The target is glutaredoxin from Tautonia.

Target sequence: MRLPLLSRLLAPRARADHLVVTVYSRAECSCCDRARAVIEPRRLRHGFRVEVVDVDADPALAEAYGGLVPVVSVDGKVRFRGEVDPALLDRLLEAEADRKTHIQASS

Starting nanobody, numbered sequentially along the chain: QLQLVESGGGLVQAGGSMRLSCAASRNFFIIHGGWHRQAPGKQRELVAKISHSITDAADSVKGRFTISRDNTKNTVYLQMNSLKVEDTAVYYCAAYDQFEFDAYWGQGTQVTVSS

The predicted pose of the binder on its target:
Amino acid sequence: MRLPLLSRLLAPRARADHLVVTVYSRAECSCCDRARAVIEPRRLRHGFRVEVVDVDADPALAEAYGGLVPVVSVDGKVRFRGEVDPALLDRLLEAEADRKTHIQASS
Amino acid sequence: QLQLVESGGGLVQAGGSMRLSCAASRNFFIIHGGWHRQAPGKQRELVAKISHSITDAADSVKGRFTISRDNTKNTVYLQMNSLKVEDTAVYYCAAYDQFEFDAYWGQGTQVTVSS
Repeated sequence: MRLPLLSRLLAPRARADHLVVTVYSRAECSCCDRARAVIEPRRLRHGFRVEVVDVDADPALAEAYGGLVPVVSVDGKVRFRGEVDPALLDRLLEAEADRKTHIQASS
Repeated sequence: QLQLVESGGGLVQAGGSMRLSCAASRNFFIIHGGWHRQAPGKQRELVAKISHSITDAADSVKGRFTISRDNTKNTVYLQMNSLKVEDTAVYYCAAYDQFEFDAYWGQGTQVTVSS
């Protein structure tokens, strides 16, 4: 199905609504805030879901990730630590959208 | 070394319920997990996945299967209700650790749904 040309130019380039992006974070963390600021516009554009997890609310998470925040996973796989490179995130999201389309077409 | 152990499989009548469990060693926390299944002659397929709190299920099992987690037991569960014969498969747990780029898999547990 083809979108009208103007809608194609304004629509997100790749839909990623099958993905969950998890940001492991803590209070008063400027690096965590910067990571979230990179992620949120991409959430709006690509449609993935985001959960922000305070590692200090769970002793197991504090032990696993507390010294490492921000930690950003995409569908469970850690993809970024410390900061989120916007260009790498964009490429990752486009690749994940392509993988979904390829897998759907193959089945 | 991470070890994932599935339990809870077996034989069940159609329309019945069953709960699968997936536990990891104390040196790894299941922060993200999933259940896959493979019926004879078919490709392995995703059944349900869970991140920290967000869950998804395949369309074929939505409304019947629920994935959940218990952080205190480091365990992920799959509650299967209203089971059908077509749910018969080997069910595999999958999880990522915080340092690996590949998923870890359990050895599988057989679920057989009889009519």

All structures and binding outcomes here are computed predictions, not measurements.

## Mutant 1: H52D+I54P

What H52D+I54P produces is much weaker predicted binding. In the template, the starting nanobody, CDR2 residue H52 makes a backbone hydrogen bond to target E51 and touches target V53, while binder I54 lies against target V20, R49 and E51. The mutant cannot be placed reliably. An aspartate near a glutamate and a proline constraining the loop are both plausible causes.

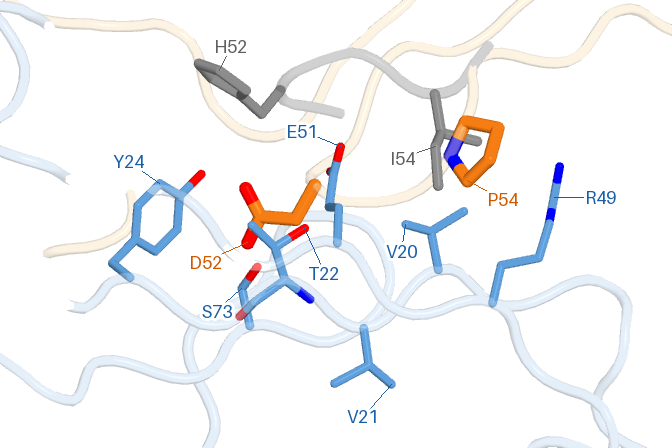
H52D+I54P overlaid on the template pose, with old side chains gray, new ones orange, and target residues including V20, R49 and E51 blue. Here and below, any dashes link polar atoms that lie close in one sampled model; only those that persist from model to model count as bonds in the text.

## Mutant 2: Y96S+Q98D

When you put Y96S+Q98D into the binder, predicted affinity falls sharply. In the template's CDR3, Y96 rests on target G76 and K77, and Q98 on target A64 and Y65. Both replacements shorten the side chain and probably give up packing, though the model settles on no dependable arrangement.

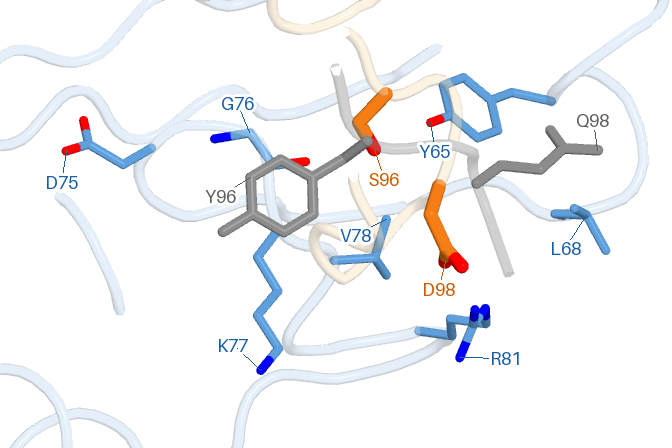
Y96S+Q98D overlaid on the template pose near target Y65, G76 and K77.

## Mutant 3: S51Y+I54R

S51Y+I54R against the template: far weaker, by prediction. Binder S51 hydrogen-bonds to target E51, and binder I54 covers target V20 and R49. There is no trustworthy mutant complex to inspect, but tyrosine may crowd the serine's site, and arginine would bring a positive charge up to the target's R49.

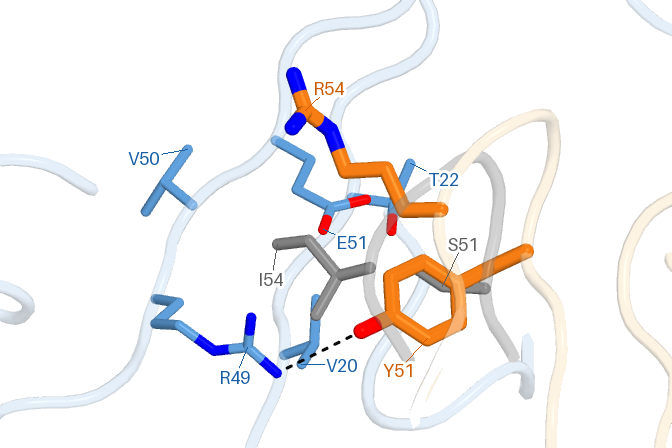
S51Y+I54R with target V20, R49 and E51.

## Mutant 4: F29I

Versus the template, F29I is predicted to be much the weaker binder. F29, in CDR1, leans on A60 in a target helix, and with isoleucine the docking becomes uncertain. The shorter, branched side chain may fail to reach the helix as this template sits.

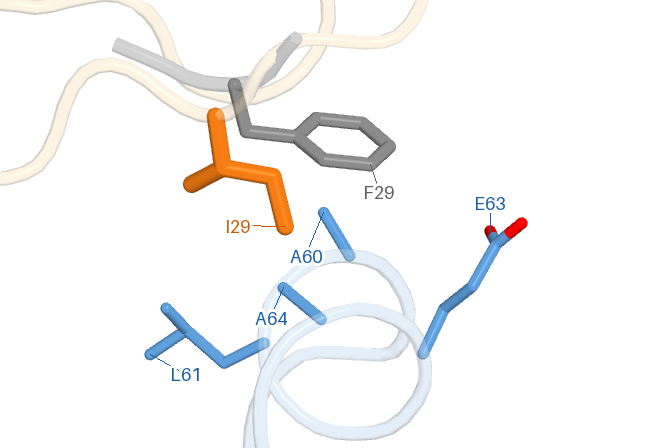
F29I overlaid on the template pose beside target A60, L61 and A64.

## Mutant 5: D56V

D56V produces much tighter predicted binding. The CDR2 aspartate forms a salt bridge with target R49; valine packs against that arginine instead, and the nanobody shifts. Binder H52 gains packing and a hydrogen bond with target Y24, and binder K49 settles against target D75, while CDR1 gives up contacts with target A60, Y65 and S73. The gain may owe more to this reseating than to valine itself. This mutant becomes the template.

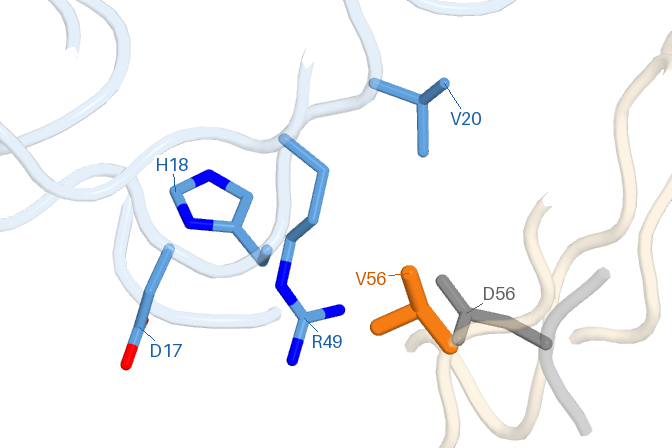
D56V with target H18, V20 and R49.

## Mutant 6: K49G+S51T

With K49G+S51T in the binder, computed affinity drops steeply. Binder K49 pairs with target D75, hydrogen-bonds to the backbone of target H18 and touches target V20. Glycine can do none of this. Threonine keeps the hydroxyl that binder S51 offers target E51, but adds a methyl. Without a reliable mutant structure, either replacement could contribute.

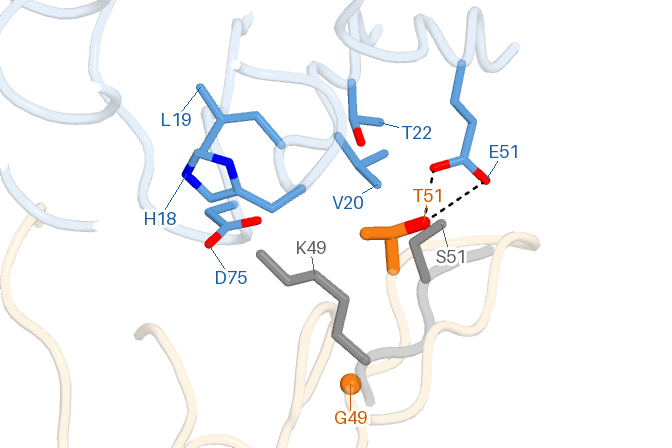
K49G+S51T with target H18, E51 and D75.

## Mutant 7: Q98D+F101E

Q98D+F101E compared with the template: much weaker in the model. Binder Q98 now makes a backbone hydrogen bond to target Y65, while binder F101 only grazes target K77, V78 and R81. Those basic residues might seem to welcome acids, but no convincing complex emerges, perhaps because two carboxylates are costly to pull out of water.

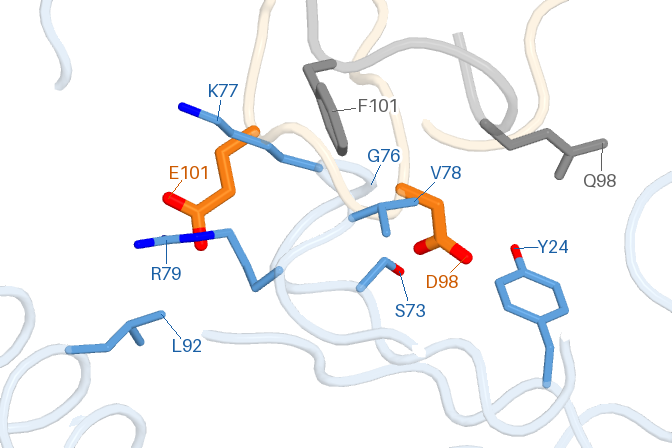
Q98D+F101E overlaid on the template pose near target Y24, K77 and V78.

## Mutant 8: F101W

Versus the template, F101W is expected to bind about equally well. The larger ring turns glancing contact into packing against target V78 and R81. That brings no evident benefit, which suggests this edge of the interface contributes little. The template keeps F101.

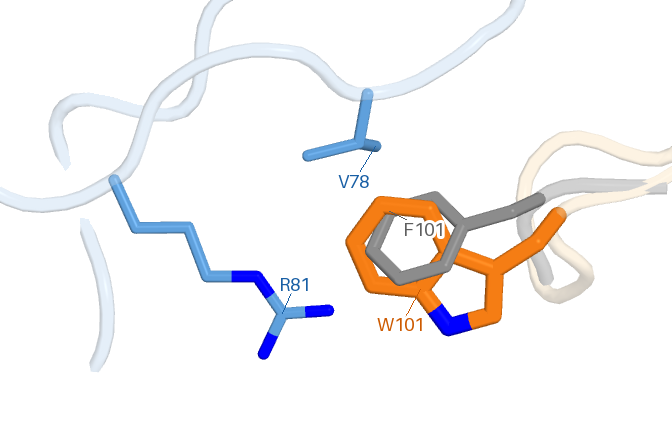
F101W with target V78 and R81.

## Mutant 9: K49W+H52L

What K49W+H52L gives is far weaker modelled binding. Tryptophan cannot reproduce the salt bridge from binder K49 to target D75, and leucine cannot make the side-chain hydrogen bond from binder H52 to target Y24. The mutant's position is unresolved, but hydrophobic bulk seems a poor substitute for these polar contacts.

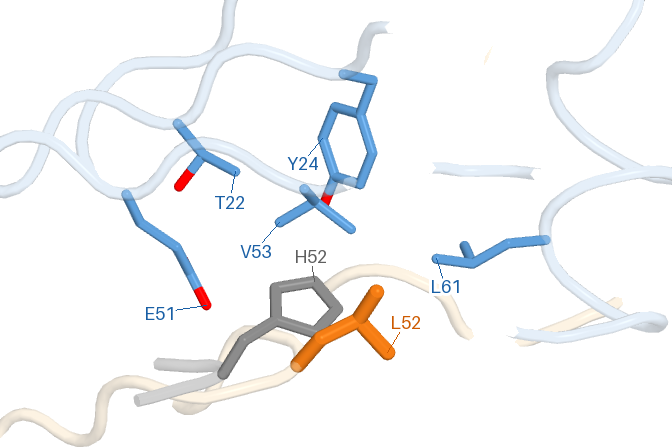
The H52L replacement with target Y24, E51 and V53.

## Mutant 10: Q98D

Put Q98D alone into the binder and predicted affinity falls a long way. The backbone hydrogen bond to target Y65 disappears, and the aspartate merely brushes target Y24, Y65 and G76. Binder Y96 also loses its hold on target K77. A short, charged side chain apparently suits this aromatic patch badly, and could suffice to explain mutant 7.

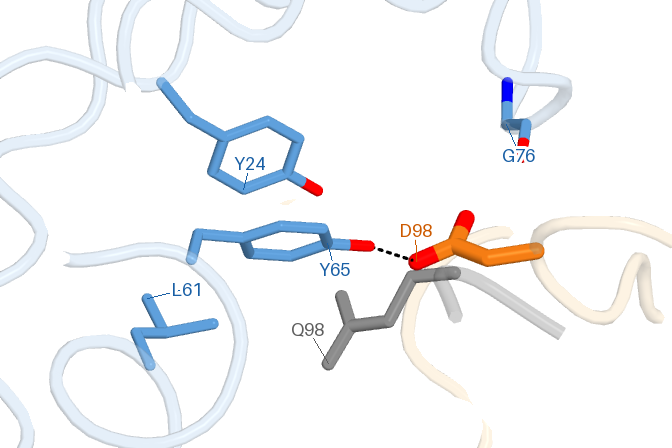
Q98D with target Y24, Y65 and G76.

## Mutant 11: Y96S+Q98D

Y96S+Q98D against the present template: far weaker, as computed. Here binder Y96 spans target D75, G76 and K77, and binder Q98 bonds to target Y65. As in mutant 2, the pair leaves the binding mode undefined. Since Q98D is damaging alone, we cannot tell what losing the tyrosine costs.

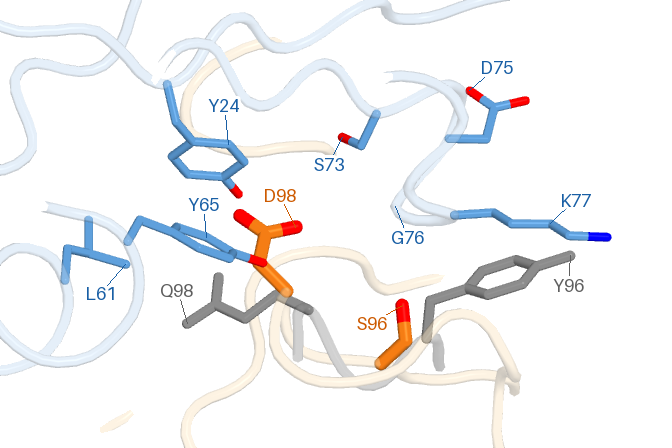
Y96S+Q98D overlaid on the template pose near target Y65, D75, G76 and K77.

## Mutant 12: H32L+D97T

Versus the template, H32L+D97T is predicted to be the stronger binder. In CDR1, H32 touches target T22 and G76 and hydrogen-bonds to target Y24; leucine lies against target D75 instead. In CDR3, D97 skims target G76, and threonine has no lasting contact.

The nanobody moves again. Binder T55 gains a backbone hydrogen bond to target R49, and binder K62 no longer sits near that like charge, although binder F99 leaves target A64. The changes around the arginine may explain the gain, but neither replacement can be credited alone. Both enter the template.

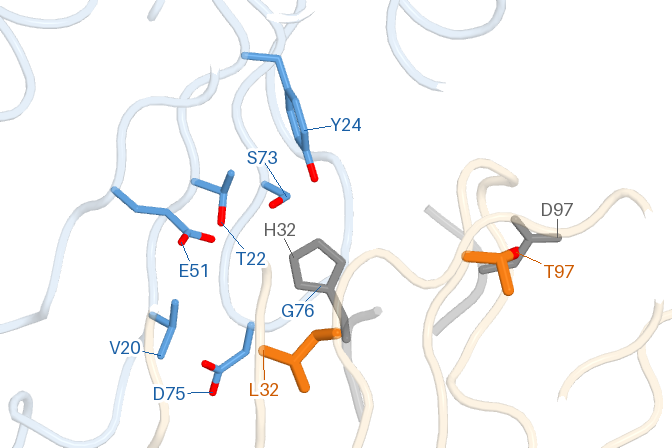
H32L+D97T with target T22, Y24, D75 and G76.

## Mutant 13: L32Q+V56E

L32Q+V56E yields much weaker predicted binding. Glutamine contacts target G76 where leucine met target D75, and glutamate adds a salt bridge to target R49. But the binder shifts: its K49 loses the bond to target H18, and its H52 comes away from target Y24. These losses seem to outweigh the ion pair and new CDR3 packing on target Y65 and R79.

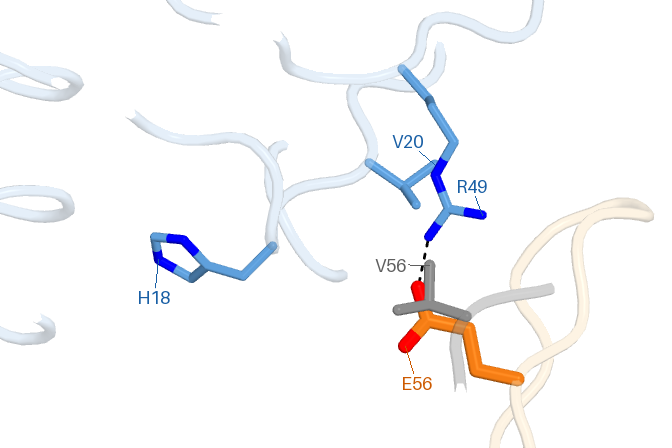
The V56E replacement with target H18, V20 and R49.

## Mutant 14: L32Y

When you put L32Y into the binder, predicted affinity holds. Tyrosine keeps the contact with target D75, adds a hydrogen bond to it, and reaches target V20 and G76. Meanwhile binder T55 loses its backbone bond to target R49, so the changes may cancel. L32 stays.

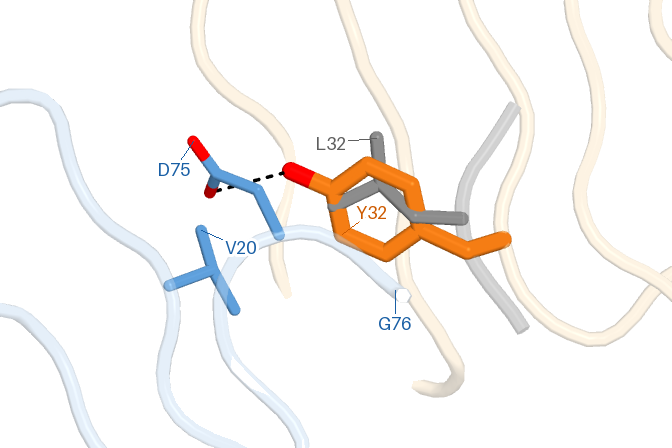
L32Y with target V20, D75 and G76.

## Mutant 15: L32G+Y96S

L32G+Y96S set against the template: much weaker, by prediction. Binder L32 and Y96 together cover target D75, G76 and K77. Neither small replacement keeps a steady contact, and the nanobody changes position. This stretch probably needs covering by sizeable side chains, though their separate shares are unknown.

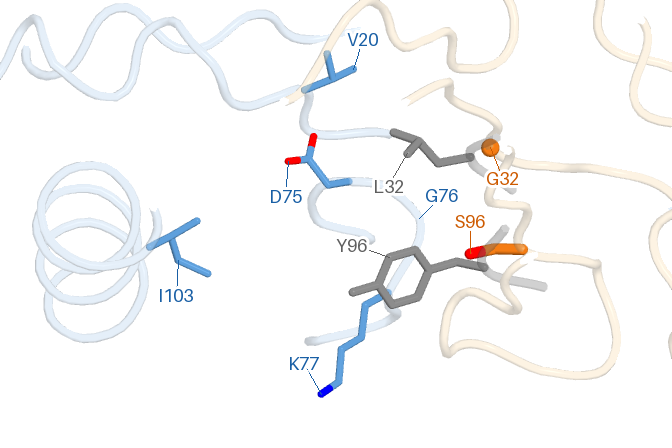
L32G+Y96S with target D75, G76 and K77.

## Mutant 16: V56D

Versus the template, V56D is modelled as a roughly equivalent binder. The restored aspartate both packs against target R49 and forms a salt bridge with it. Valine's advantage in mutant 5 therefore seems to depend on context; perhaps H32L+D97T now holds the nanobody in place with either residue. The template retains V56.

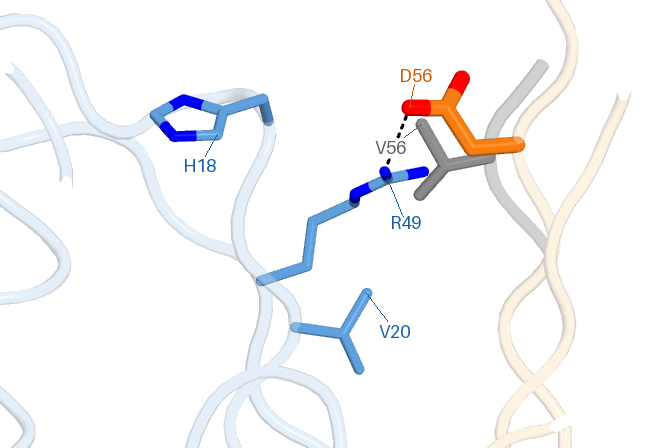
V56D with target H18, V20 and R49.

## Mutant 17: I54G

What I54G produces is far weaker computed binding. Binder I54 lies across V20, R49, V50 and E51 on the target's strands, and without its side chain no well-defined complex is found. Lost hydrophobic burial is a likely cause, possibly with added loop flexibility. This agrees with mutants 1 and 3, which also remove the isoleucine.

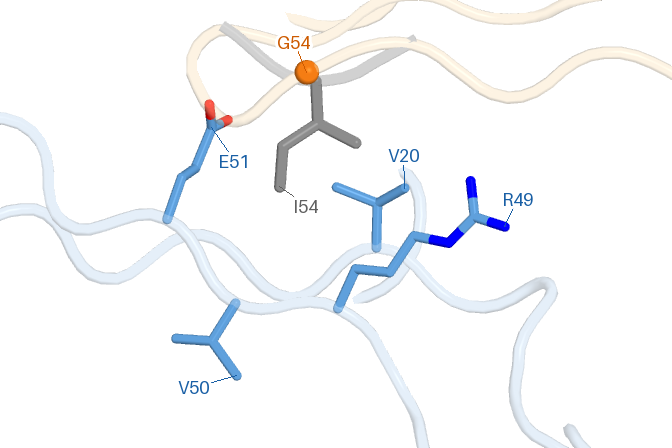
I54G overlaid on the template pose over target V20, R49, V50 and E51.

## Mutant 18: F29I+S53T

With F29I+S53T in the binder, predicted affinity rises. Binder F29 by now touches target D58, A60 and L61, and isoleucine keeps the latter two. Binder T53 preserves the serine's backbone and side-chain hydrogen bonds to target E51. The contacts do not explain the gain. Given F29I's poor showing in mutant 4, either the shifted nanobody may accommodate it better or threonine may compensate. Both replacements are kept.

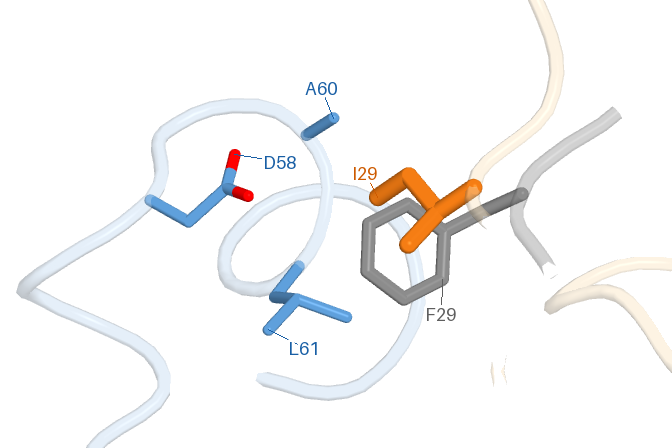
The F29I replacement with target D58, A60 and L61.

## Mutant 19: S51F

Versus the template, S51F is expected to be a much weaker binder. Phenylalanine removes the hydroxyl that bonds to target E51, and the mutant cannot be docked with confidence. Tyrosine and threonine here also fare badly, albeit in double mutants, so the site may have room only for something very small.

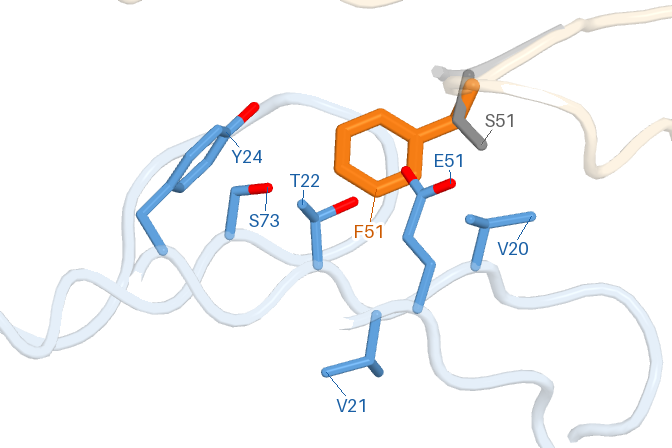
S51F overlaid on the template pose near target T22, Y24 and E51.

## What this target wants

The best design is mutant 18, which carries F29I+H32L+S53T+D56V+D97T. Its interface is modelled with confidence, and it is predicted to bind far better than the starting nanobody.

Final sequence: QLQLVESGGGLVQAGGSMRLSCAASRNFIIILGGWHRQAPGKQRELVAKISHTITVAADSVKGRFTISRDNTKNTVYLQMNSLKVEDTAVYYCAAYTQFEFDAYWGQGTQVTVSS

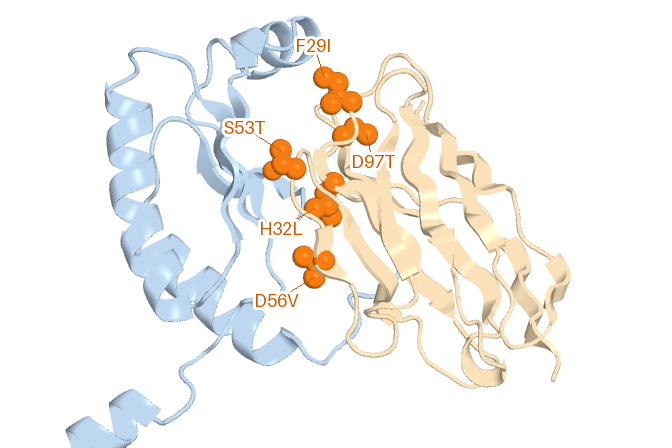
The final complex, with the target pale blue, the binder pale orange and side chains that differ from the start as orange spheres.

The predictions favor a binder whose CDR2 lies along the target's strands. They prefer lysine at binder position 49 for target D75 and H18, a small serine at 51 and a hydroxyl at 53 for target E51, histidine at 52 for target Y24, and a hydrophobic isoleucine at 54 over target V20 and R49. Single replacements support binder S51 and I54 directly; the rest is inferred from pairs and contacts.

Around that core, they favor leucine or tyrosine at binder position 32 and tyrosine at 96 to cover target D75 to K77, with neutral glutamine at 98 near target A64 and Y65. Binder position 29 offers a hydrophobic side chain to target A60 and L61, the preferred shape depending on context. There is some latitude at binder position 101, which accepts phenylalanine or tryptophan, and at 56, which accepts valine or aspartate once H32L+D97T is present.

The predictions argue against bulk at binder position 51, aspartate at 98, and stripping the side chains from 54 or from 32 and 96 together. Nor do they reward an extra salt bridge or ring contact for its own sake, especially when existing CDR2 hydrogen bonds are lost in the exchange.